The target is uL22, a protein of the large ribosomal subunit, here from Bacteroidota. Its site is a mostly helical surface on which nonpolar side chains lie among charged and polar ones.

Target sequence: MEAVAKLKDFPTSPRKARLVADLIRGKKVNQALGILTYQPQQAAPVIKKVLLSAIANWQNKNEDARIEDADLYVKTIMIDGGRMLKRLRPAPQGRAYRVRKRSQHITIVVDTLENQSA

The starting design, a minibinder of 64 residues: GEEREKRRIELLERARRTGKYAIDFFEAYLSYSDEDGDGKEKVKNFTINSLEYIPRLLKEAEAQ

The two are predicted to dock like this:
Amino acid sequence: MEAVAKLKDFPTSPRKARLVADLIRGKKVNQALGILTYQPQQAAPVIKKVLLSAIANWQNKNEDARIEDADLYVKTIMIDGGRMLKRLRPAPQGRAYRVRKRSQHITIVVDTLENQSA
Amino acid sequence: GEEREKRRIELLERARRTGKYAIDFFEAYLSYSDEDGDGKEKVKNFTINSLEYIPRLLKEAEAQ
């Protein structure tokens, strides 16, 4: 019923990504795509890719259904800034660690509105 | 009768909604750079699938 997509190693700051995430949380997926398309922040294209992957995952689970008929919405979007491993086990100090500074994960869950309305 | 009219209206609403998805998928397609060809291919396929669905819905609505 619901479908999930995740992305690791997100290159934009969590603050900016979370602002974009807040704009689309709870929106129908076509509205969310439109918002993301016109959003100027660097996180928007990345979040859009994750949303499209979640939609594709839903379609793969529901081959006999149509995305356009299912009334999909963004049930959950989370920006997780888990970078503890980089701080616990640094390579030789300061050397290349900046290229691994953010192990951020974007998680998007889409689901059908039928579960709520009907 | 009344049921056929409701069905026809429903099919036309599905076609309208499908058209909105097609536009959104196509705009997403146009927004991709050469950074991620995989995402571009997915959104291309969604666009094509949505565009192919519209004539089917219109035919079915006309058959009501």

All structures and outcomes are computed, so statements about binding describe a predicted interface that no experiment has tested. Each candidate is made from and compared with the baseline, the best design so far.

The first candidate carries Y32L, at a binder loop tyrosine that rests against target K49 and L52. The mutation is predicted to be tolerated, scoring about level with the baseline, and is not kept. Leucine retains only K49, which suggests that the ring's contact with L52 matters little.

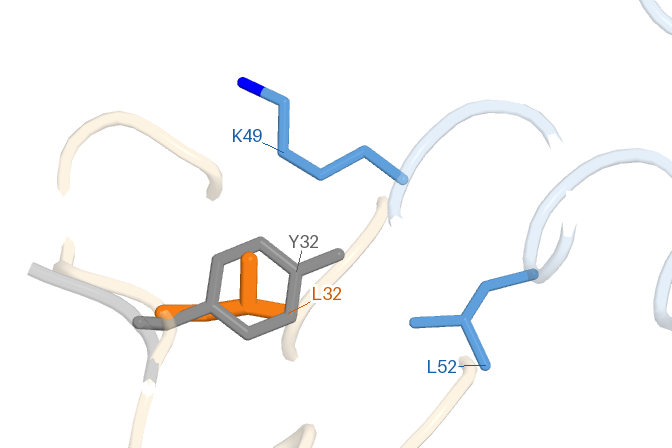
Y32L with target K49 and L52, showing the old side chain in gray, the new one in orange and target residues in blue. Throughout, dashed lines are the polar contacts of just the one model drawn; the discussion ignores those that don't recur across predictions.

D24A removes a carboxylate from the binder's first helix, where it lies against target N30. It is predicted to strengthen binding and enters the baseline. Alanine contacts target L33, a nonpolar neighbor that probably suits a methyl group better than a charge.

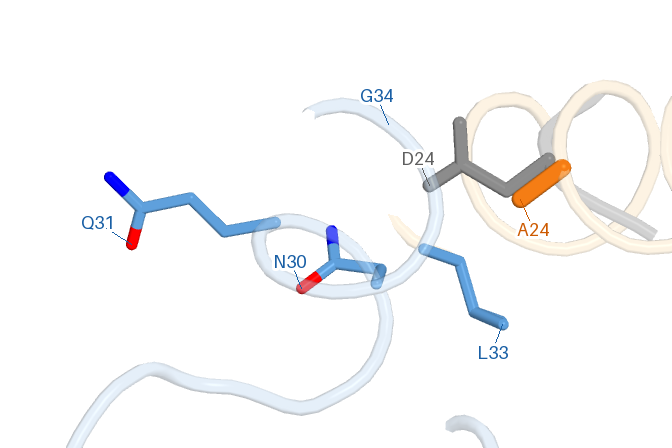
D24A with target N30, Q31, L33 and G34.

In the binder's second helix, G39L replaces a glycine that has no consistent target contact. This candidate scores above the baseline and succeeds it. Leucine reaches target K49 and L52, plausibly burying more nonpolar surface while also steadying the helix.

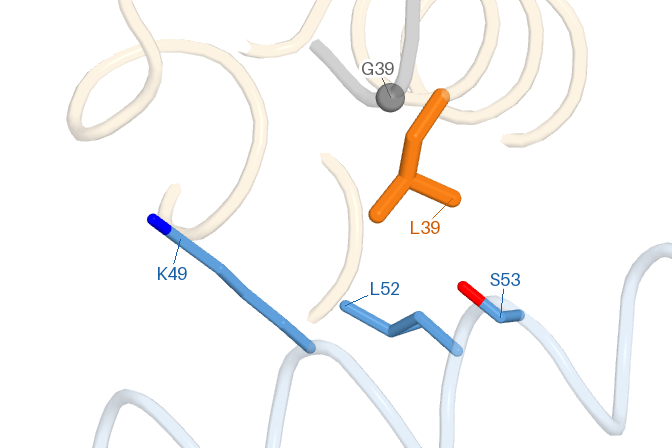
G39L with target K49, L52 and S53.

F25L changes a first-helix ring that lies against target L52 and I67. Binding is predicted to weaken greatly. Leucine only grazes target L33, L52 and I67, and binder R17 loses its salt bridge to target D69. The smaller side chain seems to underfill this hydrophobic patch, a loss that new contacts elsewhere do not offset.

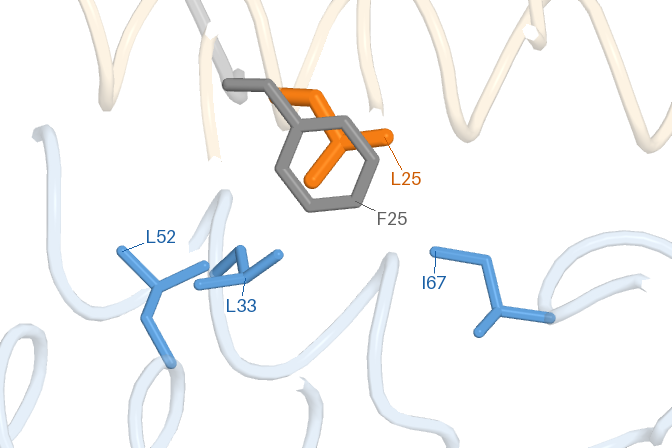
F25L with target L33, L52 and I67.

Y21W enlarges a first-helix ring that touches target V29, N30, I67 and E68. The candidate scores below the baseline. Tryptophan keeps these partners and adds target L33, so the contacts do not explain the decline.

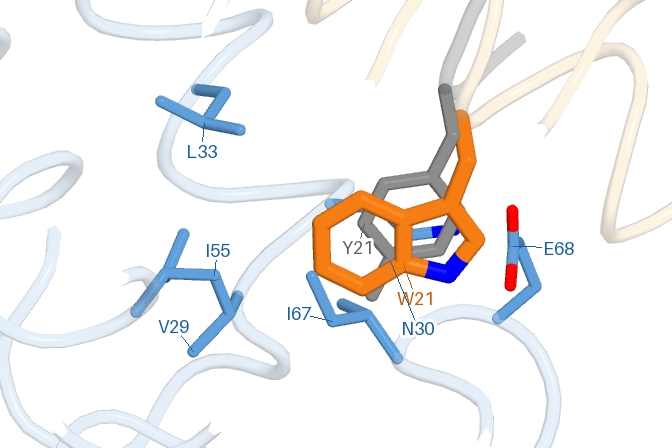
Y21W with target V29, N30, L33, I55, I67 and E68.

S50N alters a second-helix serine that hydrogen-bonds to target E68. The mutation is predicted to be severely damaging. The binder cannot be placed reliably, so it remains conjecture that the amide is too large for this position.

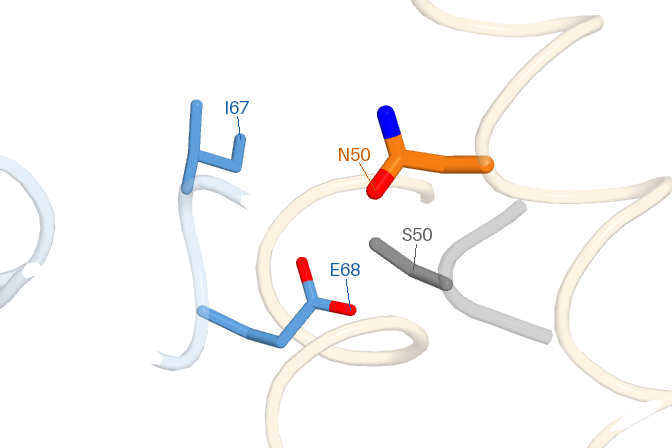
S50N with target I67 and E68.

S50R exchanges the same serine, the partner of target E68, for a long cation. This candidate is predicted to bind far more weakly. Arginine forms a salt bridge with target E68, hydrogen-bonds to Q59 and touches I67, but also approaches the target's positive R66. Binder F46 loses target I67, and binder Y53 its hydrogen bond to target D69, so repulsion and crowding may outweigh the gains.

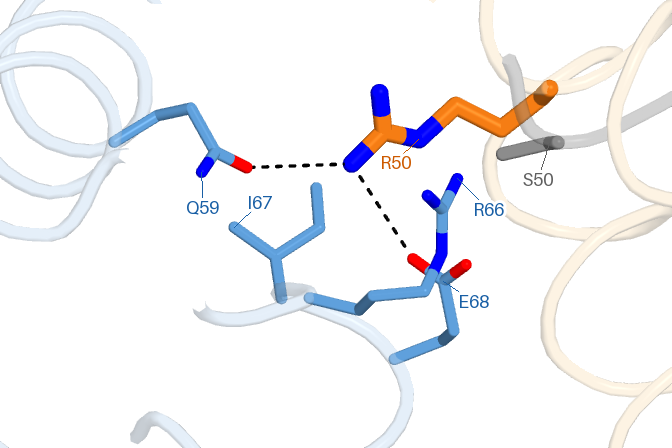
S50R with target Q59, R66, I67 and E68.

Y21K puts a flexible, charged chain where the ring meets target V29, N30, I67 and E68. It scores far below the baseline. Lysine hydrogen-bonds to the target backbone at I67, E68 and A70 but leaves V29 and N30, while binder R17 loses its bonds to target E68 and D69. The new polar contacts apparently cannot replace the ring's broad packing.

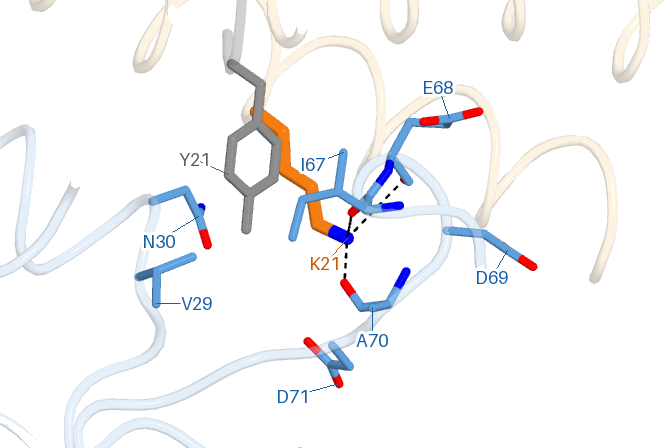
Y21K with target V29, N30 and I67 through D71.

Y21R substitutes arginine for that same ring. Predicted binding is much weaker, and no dependable arrangement of the complex emerges. A flat guanidinium group is presumably a poor stand-in for an aromatic ring beside target V29 and I67.

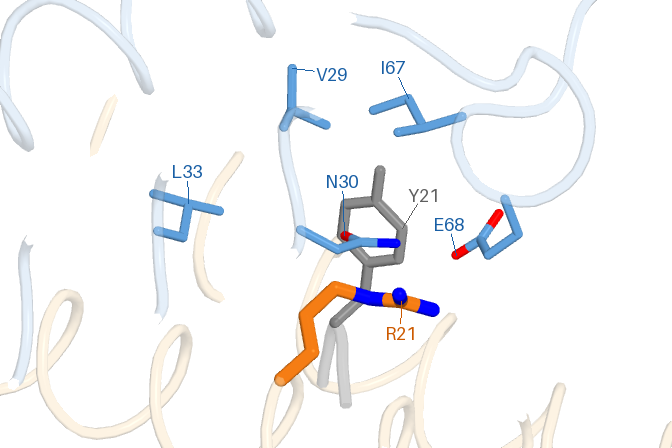
Y21R with target V29, N30, L33, I67 and E68.

R17K conserves the charge of a first-helix arginine that hydrogen-bonds to the backbone of target E68 and forms a salt bridge with D69. It is predicted to weaken binding. Lysine keeps the backbone bond but pairs with target D71 instead, perhaps because a single amine bridges this stretch less well than a guanidinium group.

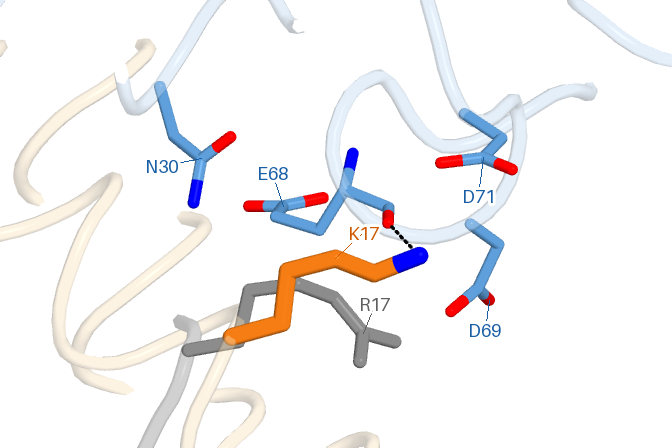
R17K with target N30, E68, D69 and D71.

T18I+S50M makes two neighbors of target E68 nonpolar: the first-helix threonine that touches it and the serine that hydrogen-bonds to it. The pair scores far below the baseline, and the binder's placement is uncertain. Depriving the carboxylate of polar partners is a possible cause, although neither mutation can be blamed separately.

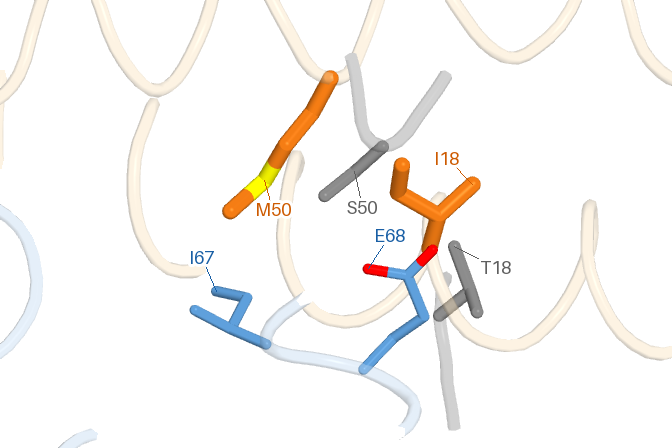
T18I+S50M with target I67 and E68.

Y21N trades the ring spanning target V29, N30, I67 and E68 for a short amide. The change is predicted to be highly damaging. Asparagine merely brushes target N30, I67 and E68, and binder R17 and S50 lose their hydrogen bonds to E68. The ring may therefore help to position the surrounding polar contacts.

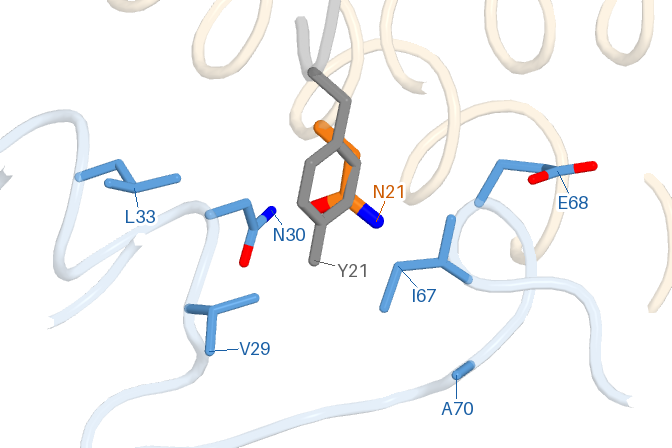
Y21N with target V29, N30, L33, I67, E68 and A70.

Y53R replaces a second-helix tyrosine that lies against target R66 and D69 and hydrogen-bonds to the latter. Much weaker binding is predicted. Arginine makes salt bridges with target E68 and D69 but sits near the like charge of R66, and binder R17 loses its bridge to D69. Repulsion and competition for that aspartate could both contribute.

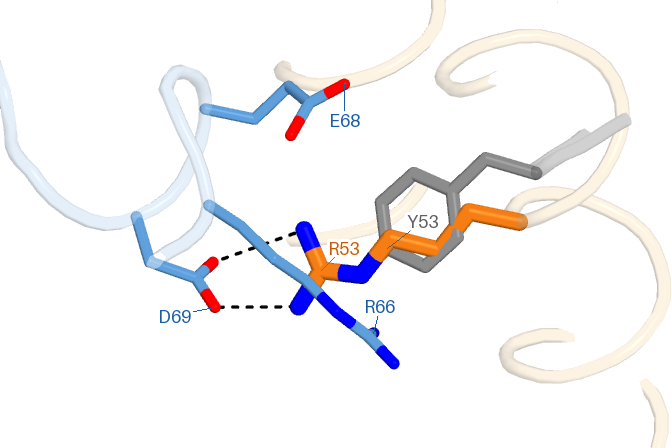
Y53R with target R66, E68 and D69.

K20S+Y32L shortens a first-helix lysine that just reaches target N30 and revisits the loop tyrosine beside target K49 and L52. The candidate is predicted to bind more tightly, and both mutations join D24A and G39L in the baseline. Serine hydrogen-bonds to target N30, and leucine keeps K49. Binder Y21 gains a hydrogen bond to target D71, binder F25 reaches target I55, and binder R17 trades its bridge to target D69 for contact with D71. The earlier neutrality of Y32L points toward K20S, but the baseline has since changed and the serine is not tested alone.

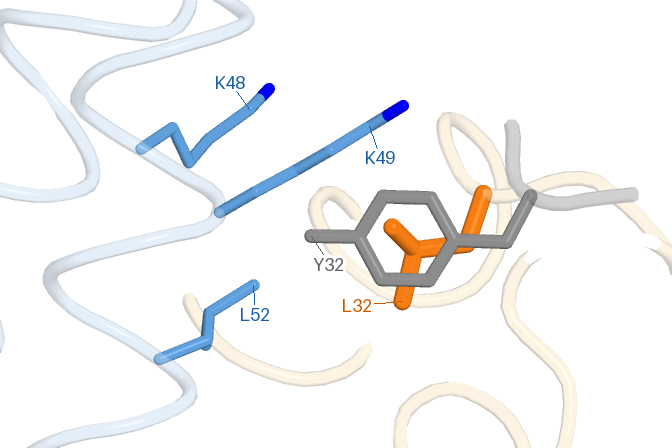
Y32L with target K48, K49 and L52.

T18W+F46T enlarges the threonine beside target E68 and removes a second-helix ring that covers target I55, A56, Q59 and I67. Together they are predicted to weaken binding sharply. Tryptophan contacts target R66, E68 and D69, hydrogen-bonding to the last, while the new threonine scarcely reaches I67 and E68. Binder Y21 and Y53 also lose their hydrogen bonds. Uncovering the hydrophobic patch is a likely cost, though it cannot be separated from the tryptophan's effect.

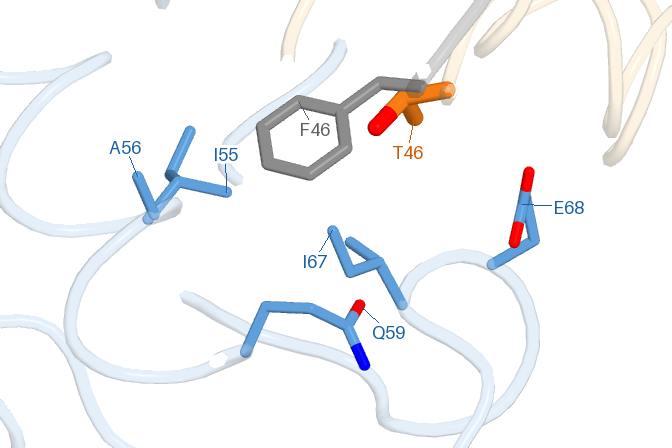
F46T with target I55, A56, Q59, I67 and E68.

F25M places a flexible chain where the ring now meets target L33, L52, I55 and I67. It scores below the baseline. Methionine keeps all but I67, and binder R17 and Y21 lose contact with target D71. As with leucine, hydrophobicity without the ring's size and shape appears insufficient.

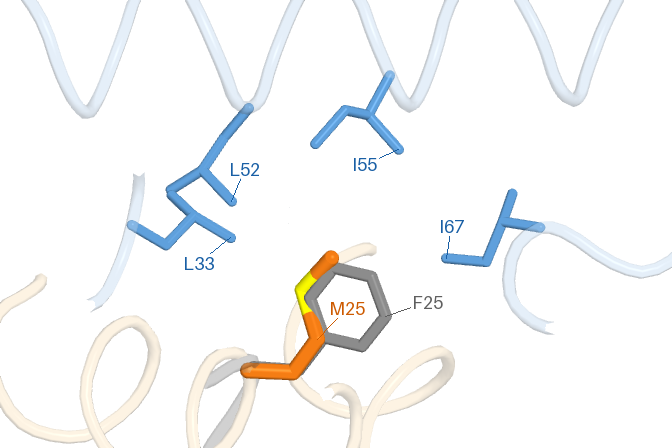
F25M with target L33, L52, I55 and I67.

Y21L+Y53E replaces two binder tyrosines, the first contacting target V29, N30, I67, E68 and D71, the second target R66 and D69. The candidate is predicted to bind far more weakly. Leucine loses V29 and the hydrogen bond to D71. Glutamate pairs with target R66 but lies near the acidic E68 and D69, and binder R17 and S50 lose their hydrogen bonds to E68. Reduced packing, repulsion or both may be responsible.

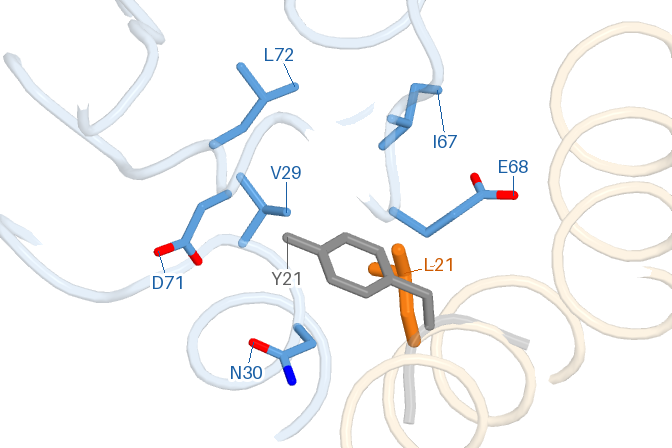
Y21L with target V29, N30, I67, E68, D71 and L72.

The best design overall carries K20S+D24A+Y32L+G39L. It scores far above the starting design, and its interface is predicted with confidence.

Its sequence: GEEREKRRIELLERARRTGSYAIAFFEAYLSLSDEDGDLKEKVKNFTINSLEYIPRLLKEAEAQ

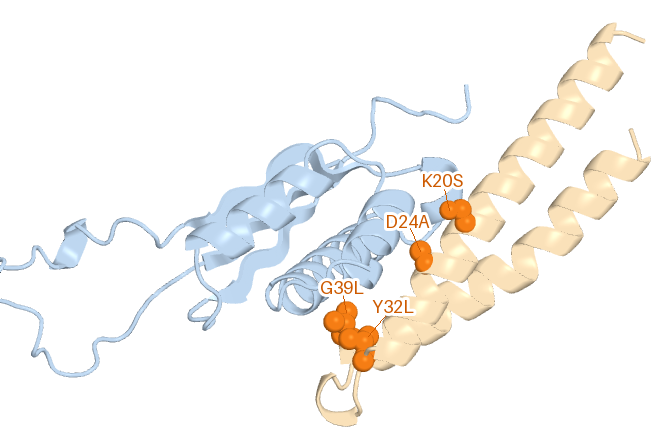
The final complex, with the target in pale blue, the binder in pale orange and side chains that differ from the start as orange spheres.

Against this target, the predictions favor an interface built on aromatic rings around target I67. Binder position 21 does best with tyrosine, ahead of larger, smaller and charged alternatives, and position 25 with phenylalanine, ahead of leucine and methionine. Binder F46 covers the adjoining surface, although its importance is inferred only from a paired mutation. Nearby, the predictions favor a small nonpolar residue at binder position 24 and leucine at 39. Serine at 20 is favored in combination with leucine at 32, a position that also accepts tyrosine.

Along the target's charged stretch from R66 to D71, the preferred binder residues are arginine at 17, a small hydrogen-bonding serine at 50 and a neutral tyrosine at 53. The changes to avoid are removing the central rings, enlarging position 50 and placing charges at 21, 50 or 53. Opposite charges lie close together on this part of the target, so a side chain that gains a salt bridge can also meet repulsion and be predicted to weaken binding.